Q: The target is a SnoaL-like domain-containing protein from Ktedonobacterales, with this sequence: MVSQKVIRAAIEAYFSANNALDVEGFVNAFAPDASMYNVAEISPITGHEAIRQVARQMLLPCEETAVTMDKIFITGNGAAIFYSGHLTAKNGRTAQVEGIDVFEVNDEGKIQSIRLYFGPNPAVAALYEEAAK

The starting design is an 82-residue minibinder: GLEDLAEELRKLARRVDDAFKGGITAESFRKAYRIFEEFKAVYKEFVGRVRPEDKALYEEIKELFLNLQALMSVKANFVDLN

Where do they meet?

A: The binder's third helix lies across a target surface formed by the strand and loop from Met36 to Ile45, a helix running from Glu49 to Met58, and the stretch from Leu116 to Glu129. The binder's second helix and a nearby loop also reach the target. All structures and outcomes here are computed predictions, with no experiment behind them. Each variant is compared with its parent, the best design so far.

Q: What does p.Ile24Val + p.Leu71Ile do? The binder's loop residue Ile24 rests against target Glu129, and Leu71, in the third helix, meets target Gln57, each with a backbone hydrogen bond.

A: The modelled interaction gets stronger, and this variant becomes the parent. Val24 has no stable contact, while Ile71 packs against Gln57. Binder Tyr33 and Met72 pick up target Glu41 and Ile42, though binder Asn67 and Ala70 lose Gln57. The helix may settle differently, but neither substitution can be credited alone.

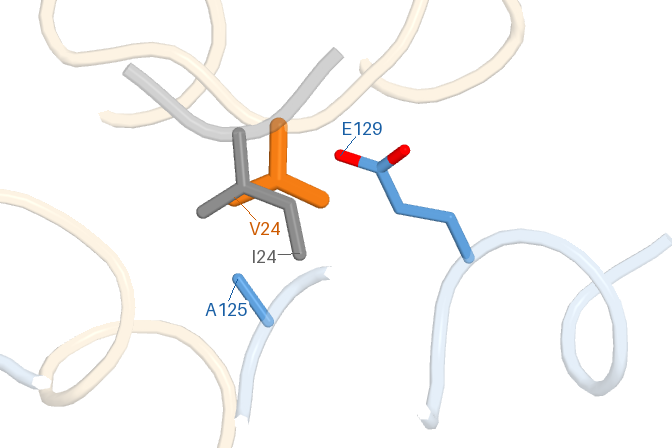
The p.Ile24Val substitution near target Ala125 and Glu129, with the old side chain gray, the new one orange and target residues blue. These views use one predicted model apiece and draw its polar contacts as dashes; the description keeps to bonds found in a majority of the models.

Q: Binder Ala70, in the third helix, sits against target Gln53 and Val54. What happens with p.Ala70Lys?

A: It is far less likely to bind, by the model, which finds no reliable placement for it. Alanine probably lets the two helices approach closely, leaving no room for a long, charged side chain.

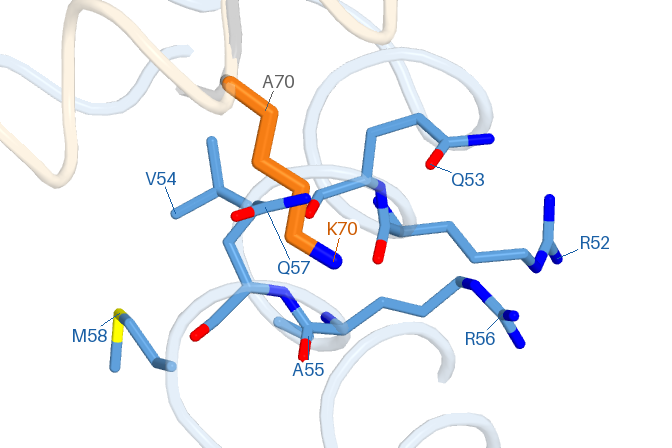
The p.Ala70Lys variant laid onto the parent's pose, beside target residues Arg52 to Met58.

Q: And p.Tyr33Ser + p.Lys62Arg? Tyr33, in the binder's second helix, lies against target Glu41 and Ile42, and Lys62, in the third, forms a salt bridge with target Glu49.

A: Predicted affinity decreases sharply, and the binder's position becomes uncertain. Arginine keeps the positive charge whereas serine gives up a whole ring, so the loss of tyrosine is the likelier cause, although the two are not separated.

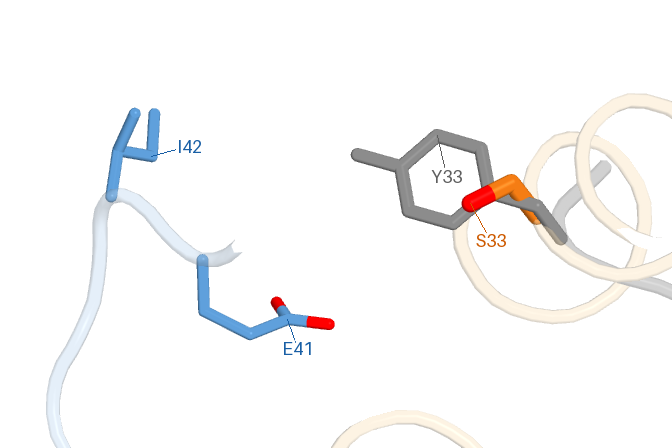
The p.Tyr33Ser substitution with target Glu41 and Ile42.

Q: Met72, in the binder's third helix, touches target Ile42. How does p.Met72Phe fare?

A: It is predicted to bind much worse. Phe72 makes no lasting contact with the target, and binder Tyr33 loses Glu41. A rigid ring may be unable to follow the path that flexible methionine takes.

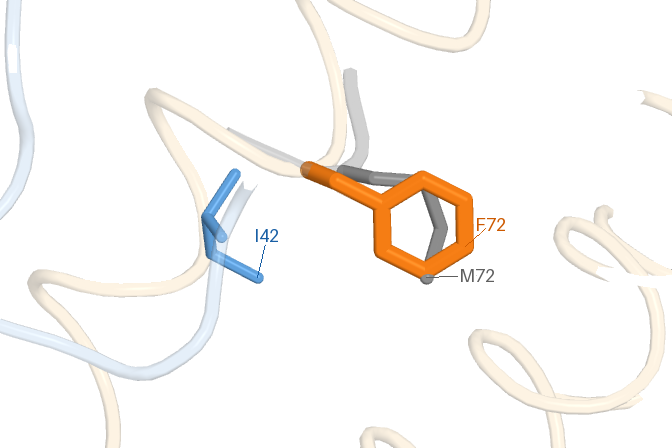
The p.Met72Phe substitution with target Ile42.

Q: Its neighbour Ser73 rests on target Ile45. What about p.Ser73Phe?

A: Predicted affinity increases, and this is the new parent. Phe73 reaches target Met36, Tyr37, Asn38, Ile45, Val54 and Leu116, with a backbone hydrogen bond to Asn38. Binder Ala76 gains Ile42, while Tyr33, Ile71 and Met72 give up contacts. The ring appears to fill a largely hydrophobic pocket that serine leaves empty.

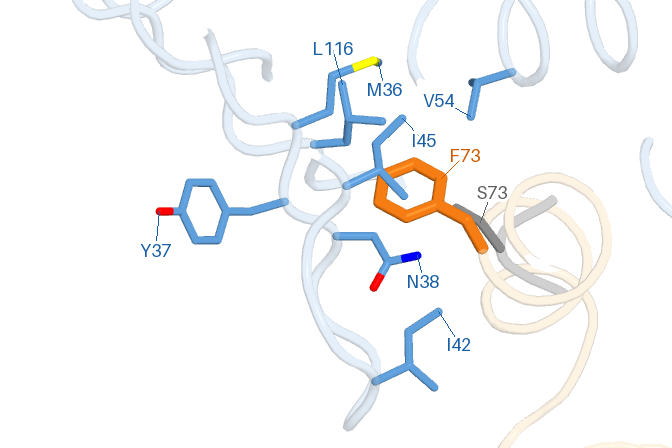
The p.Ser73Phe substitution among target Met36, Tyr37, Asn38, Ile42, Ile45, Val54 and Leu116.

Q: Binder Asn67, on the same helix, only grazes target Gln53. What does p.Asn67Arg change?

A: The variant is predicted to bind more tightly and is carried forward. Arg67 merely brushes Gln53 and Gln57, so its own contacts explain little. Binder Ile71, Val74 and Phe78 gain packing on target Gln57, Met58 and Val124, respectively. Arginine favors helices more than asparagine does, which may help seat this stretch.

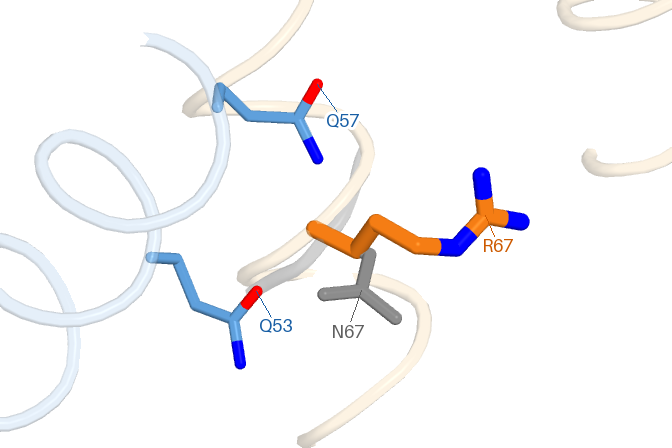
The p.Asn67Arg substitution with target Gln53 and Gln57.

Q: In the third helix, Leu66 lies on target Glu49 and Ala50, and Ala76 on target Val39 and Ile42. What comes of p.Leu66Phe + p.Ala76Leu?

A: The modelled interaction gets weaker. Phe66 adds Gln53, Leu76 shifts to Asn38 and Ala40, and binder Asn77 loses its packing on Asn38. Extra bulk at either position could displace the helix.

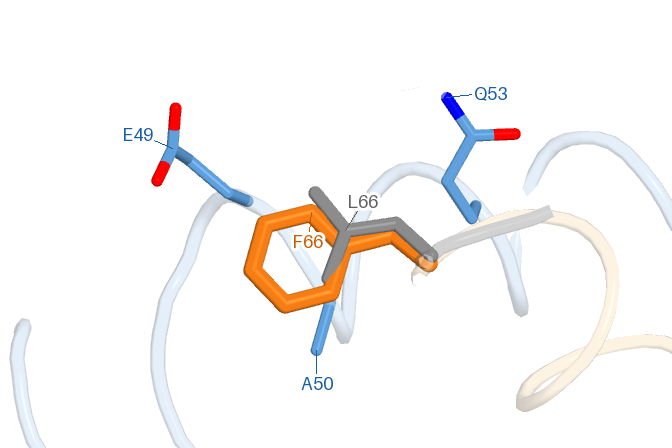
The p.Leu66Phe substitution with target Glu49, Ala50 and Gln53.

Q: Binder Gln69, a turn before Phe73, packs against target Ile45. How about p.Gln69Phe?

A: This one is predicted to bind more weakly. Phe69 keeps Ile45 and adds Ser43, but binder Glu63 loses its hydrogen bond to Gln53, and Asn77 its packing on Asn38. Losses on both sides suggest that the ring nudges the helix out of place.

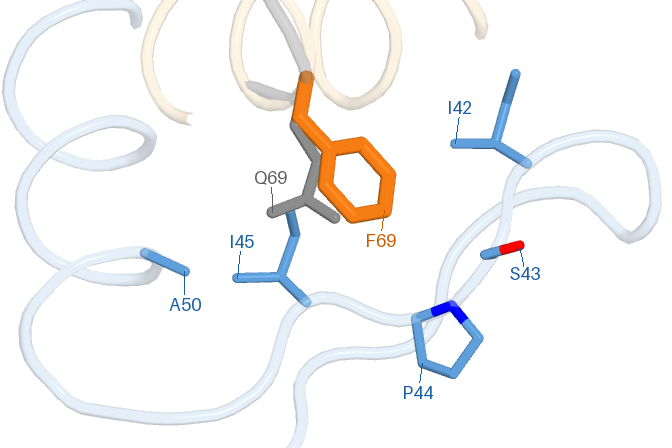
The p.Gln69Phe substitution with target Ile42, Ser43, Pro44, Ile45 and Ala50.

Q: Gly22, in a binder loop, has no regular contact with the target. Does p.Gly22Asp matter?

A: Predicted affinity is essentially unchanged, so the parent stays. Asp22 is also clear of the target, and its charge presumably faces solvent.

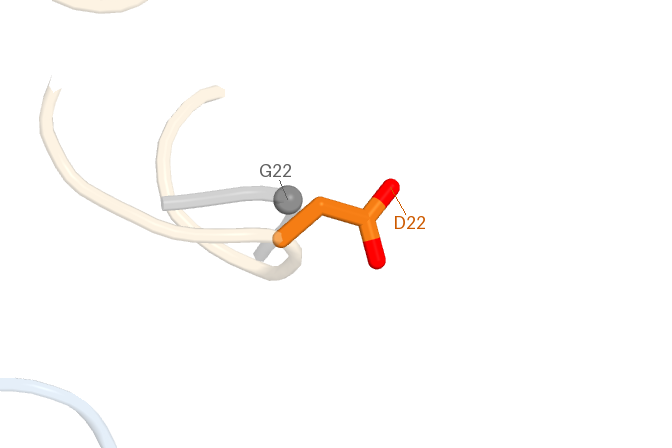
The p.Gly22Asp substitution, with no target residue close enough to be drawn.

Q: What does p.Leu66Trp do where the binder's leucine meets target Glu49 and Ala50?

A: The modelled interaction gets much weaker. Trp66 keeps those partners and reaches Gln53, but the salt bridge from binder Lys62 to Glu49 disappears. The large ring probably wedges the helices apart, which would also fit the earlier variant containing Phe66.

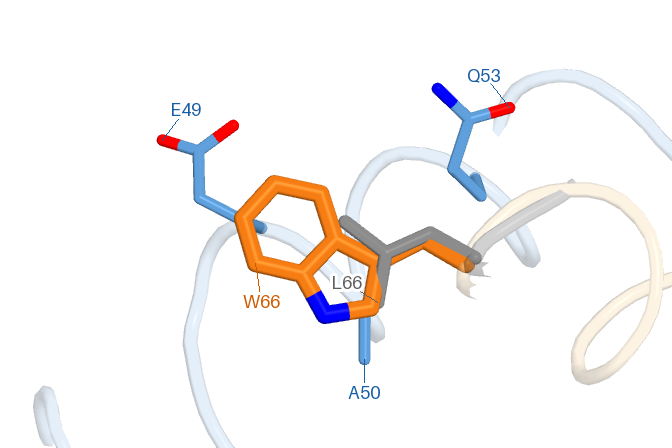
The p.Leu66Trp substitution with target Glu49, Ala50 and Gln53.

Q: Phe29, in the binder's second helix, leans on target Ile42. What follows from p.Phe29Val?

A: It is about as likely to bind as the parent, by the model, and is not kept. Val29 falls short of the target, and binder Ala76 and Phe78 lose Ile42 and Tyr128. Meanwhile binder Val24 engages Glu129 and Val74 meets Tyr128, so gains and losses may cancel.

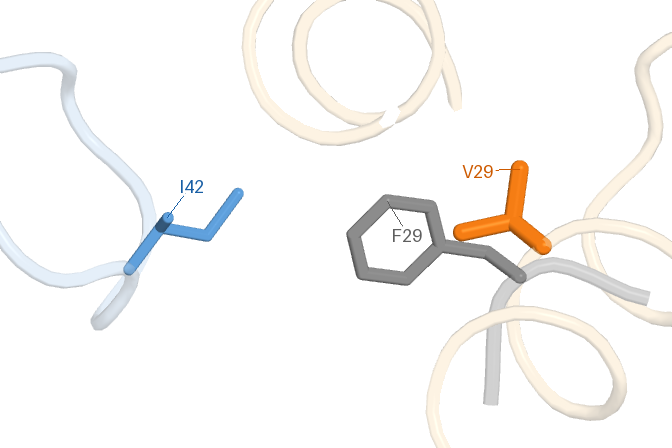
The p.Phe29Val substitution with target Ile42.

Q: Asn77, late in the binder's third helix, packs against target Asn38 and Phe118, hydrogen bonding to the former and to the backbone of the latter. What about p.Asn77Gln?

A: The variant is predicted to bind better and takes over as parent. Gln77 retains only the packing on Asn38, so the contacts do not account for the gain. Glutamine's greater preference for helices is one possibility.

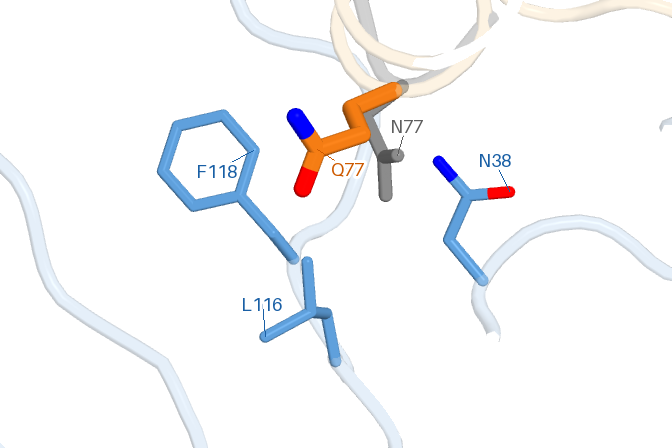
The p.Asn77Gln substitution with target Asn38, Leu116 and Phe118.

Q: Binder Phe73 now touches target Met36, Tyr37, Asn38, Ile42, Ile45, Val54 and Leu116. What is the effect of p.Phe73Leu?

A: Predicted affinity decreases steeply. Leu73 keeps the backbone hydrogen bond to Asn38 but misses Tyr37, Ile42 and Leu116, and binder Ala76 and Gln77 lose their packing too. Together with the serine comparison, this suggests that the pocket needs the ring's size and shape as well as hydrophobicity.

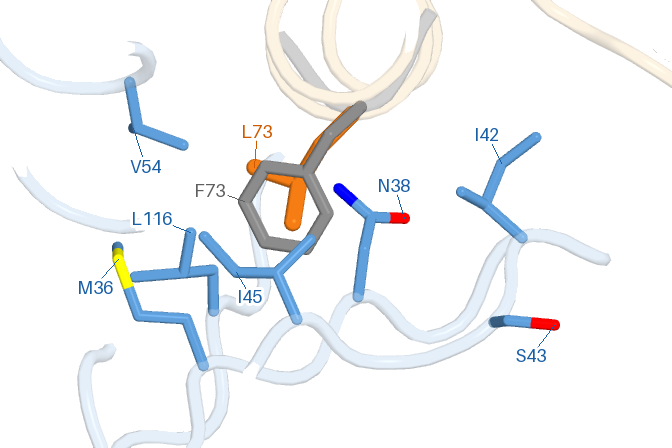
The p.Phe73Leu substitution among target Met36, Asn38, Ile42, Ser43, Ile45, Val54 and Leu116.

Q: Glu63, early in the binder's third helix, hydrogen bonds to target Gln53. How does p.Glu63Ile compare?

A: The modelled interaction holds roughly level, and the parent is retained. Ile63 has no persistent contact, and binder Ala76 loses Val39. The hydrogen bond seems to be worth little, perhaps because water can replace it at the interface's edge.

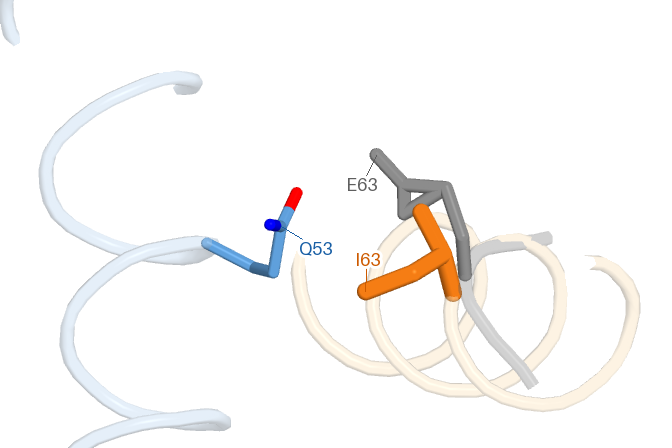
The p.Glu63Ile substitution with target Gln53.

Q: Val79, in the binder's terminal loop, lightly touches target Pro120. What happens with p.Val79Ser?

A: It is predicted to bind worse. Ser79 leaves the target, and the backbone hydrogen bond between binder Phe78 and target Asn121 breaks. Binder Phe73 and Ala76 also lose Ile42 and Val39. Valine may steady the end of the helix and so position its neighbours.

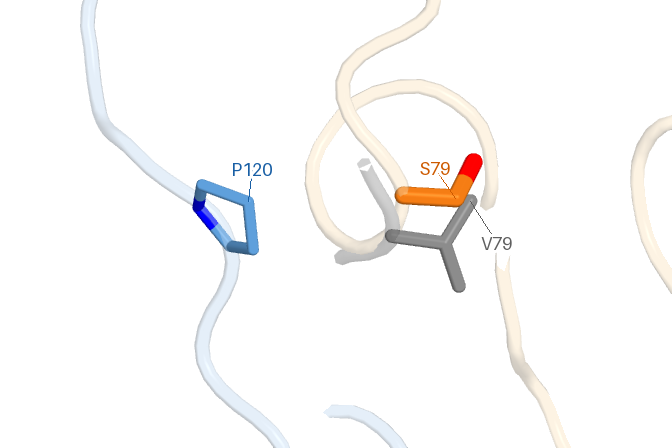
The p.Val79Ser substitution with target Pro120.

Q: Binder Gln77 rests against target Asn38. And p.Gln77Phe?

A: Predicted affinity decreases. Phe77 touches Leu116 and Phe118 as well as Asn38, but binder Val24, Ala76 and Phe78 lose Ala125, Val39 and Phe118, respectively. The ring may compete with Phe78 for space. Both here and with asparagine, reaching more of the target brings no predicted advantage over glutamine.

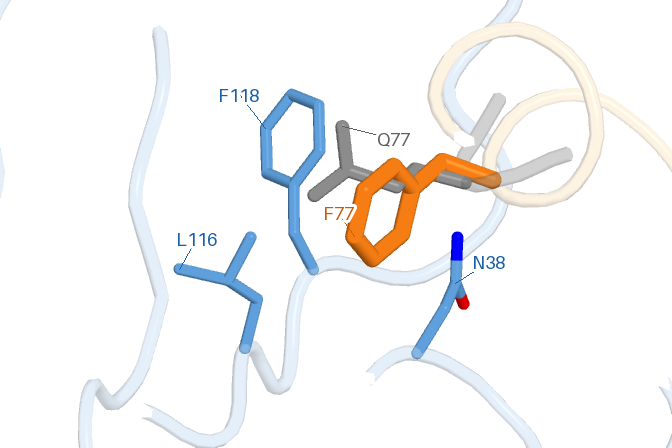
The p.Gln77Phe substitution with target Asn38, Leu116 and Phe118.

Q: Val24, in the binder's loop, now sits on target Ala125. What does restoring the original residue, p.Val24Ile, do?

A: Predicted affinity barely moves, so valine stays. Ile24 adds packing on Tyr128 and Glu129 and a backbone hydrogen bond to Glu129, apparently to little effect. This hints that Ile71 drove the earlier paired gain, though the background has since changed.

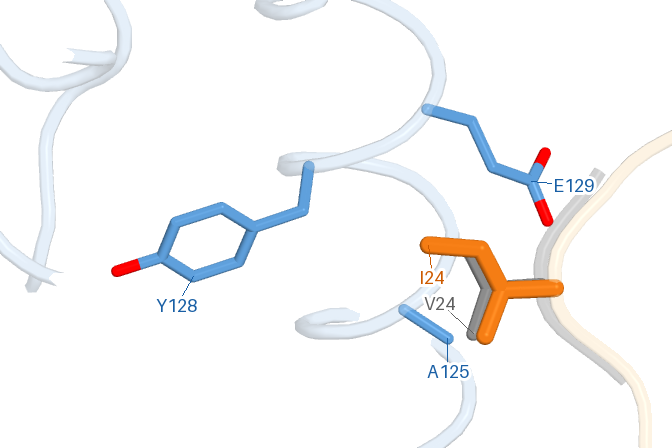
The p.Val24Ile substitution with target Ala125, Tyr128 and Glu129.

Q: What about p.Ala76Phe + p.Val79Ser? Binder Ala76 nestles against target Val39 and Ile42, while Val79 skims Pro120.

A: The variant is predicted to bind far more weakly. Phe76 lies on Ala40 and Ile42, and Ser79 skims Pro120. Binder Asn82 gains a hydrogen bond to the backbone of Phe118, but Val24 loses Ala125, and Phe78 loses both Phe118 and its bond to Asn121. The drop exceeds that of p.Val79Ser alone, suggesting that bulk at position 76 adds a penalty.

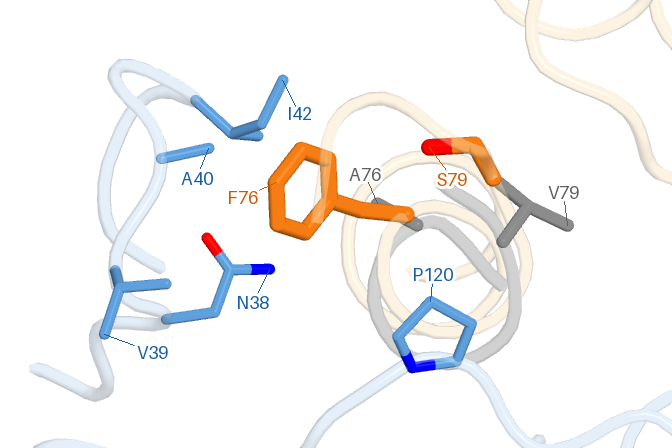
The p.Ala76Phe + p.Val79Ser substitutions with target Asn38, Val39, Ala40, Ile42 and Pro120.

Q: How does p.Val24Ser fare, given the binder valine's contact with target Ala125?

A: It is less likely to bind, by the model. Ser24 only brushes Ala125 and Glu129, and binder Phe73 and Ala76 lose Ile42 and Val39. Since valine and isoleucine behave alike, a branched hydrophobic side chain probably helps hold this loop in place.

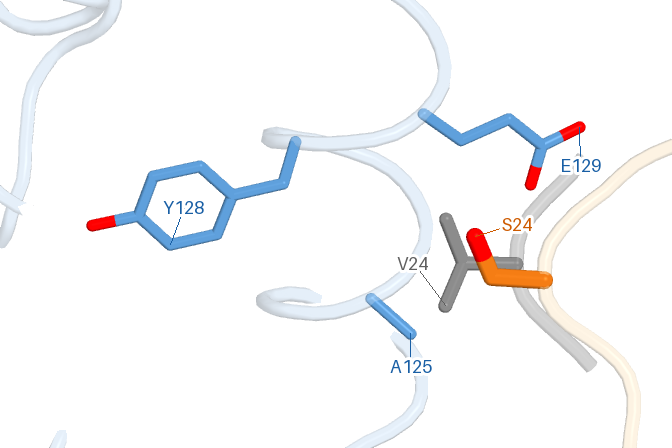
The p.Val24Ser substitution with target Ala125, Tyr128 and Glu129.

Q: Which design comes out best overall?

A: The one carrying p.Ile24Val + p.Asn67Arg + p.Leu71Ile + p.Ser73Phe + p.Asn77Gln. It is predicted to bind far better than the starting design, and its modelled interface is a confident one. Its sequence is: GLEDLAEELRKLARRVDDAFKGGVTAESFRKAYRIFEEFKAVYKEFVGRVRPEDKALYEEIKELFLRLQAIMFVKAQFVDLN

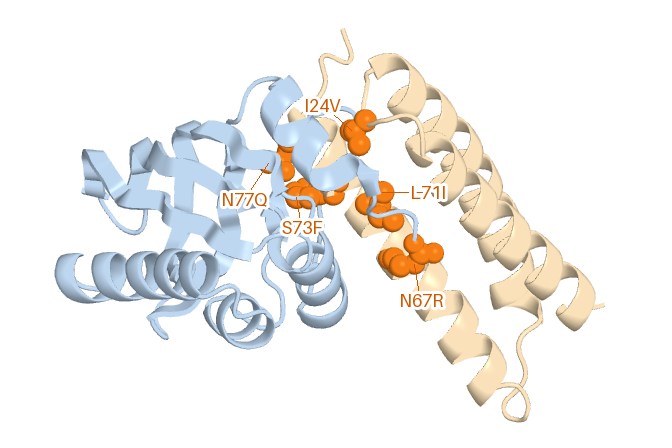
The whole final complex, with the target pale blue, the binder pale orange and side chains that differ from the start as orange spheres.

Q: What does this target want from a binder?

A: The predictions favor a helix anchored by phenylalanine at position 73, in the pocket lined by target Met36, Tyr37, Ile45, Val54 and Leu116. Around it, they favor close-fitting binder residues: Ala70 against Gln53 and Val54, Leu66 against Glu49 and Ala50, and probably Ala76 against Val39 and Ile42. Glutamine suits positions 69 and 77, arginine 67, methionine 72, valine 79, and valine or isoleucine 24.

Binder Ile71, Val74 and Phe78 extend the hydrophobic face, Tyr33 covers target Ile42, and Lys62 pairs with target Glu49, though none is varied on its own. Positions 22, 29 and 63 tolerate the substitutions tried.

The predictions argue against shrinking the anchor, placing lysine at 70 or serine at 24 or 79, and putting aromatic rings at 66, 69, 72, 77 and probably 76. A large side chain appears to help where a pocket awaits it; elsewhere, its new contacts tend to come at the expense of the surrounding fit.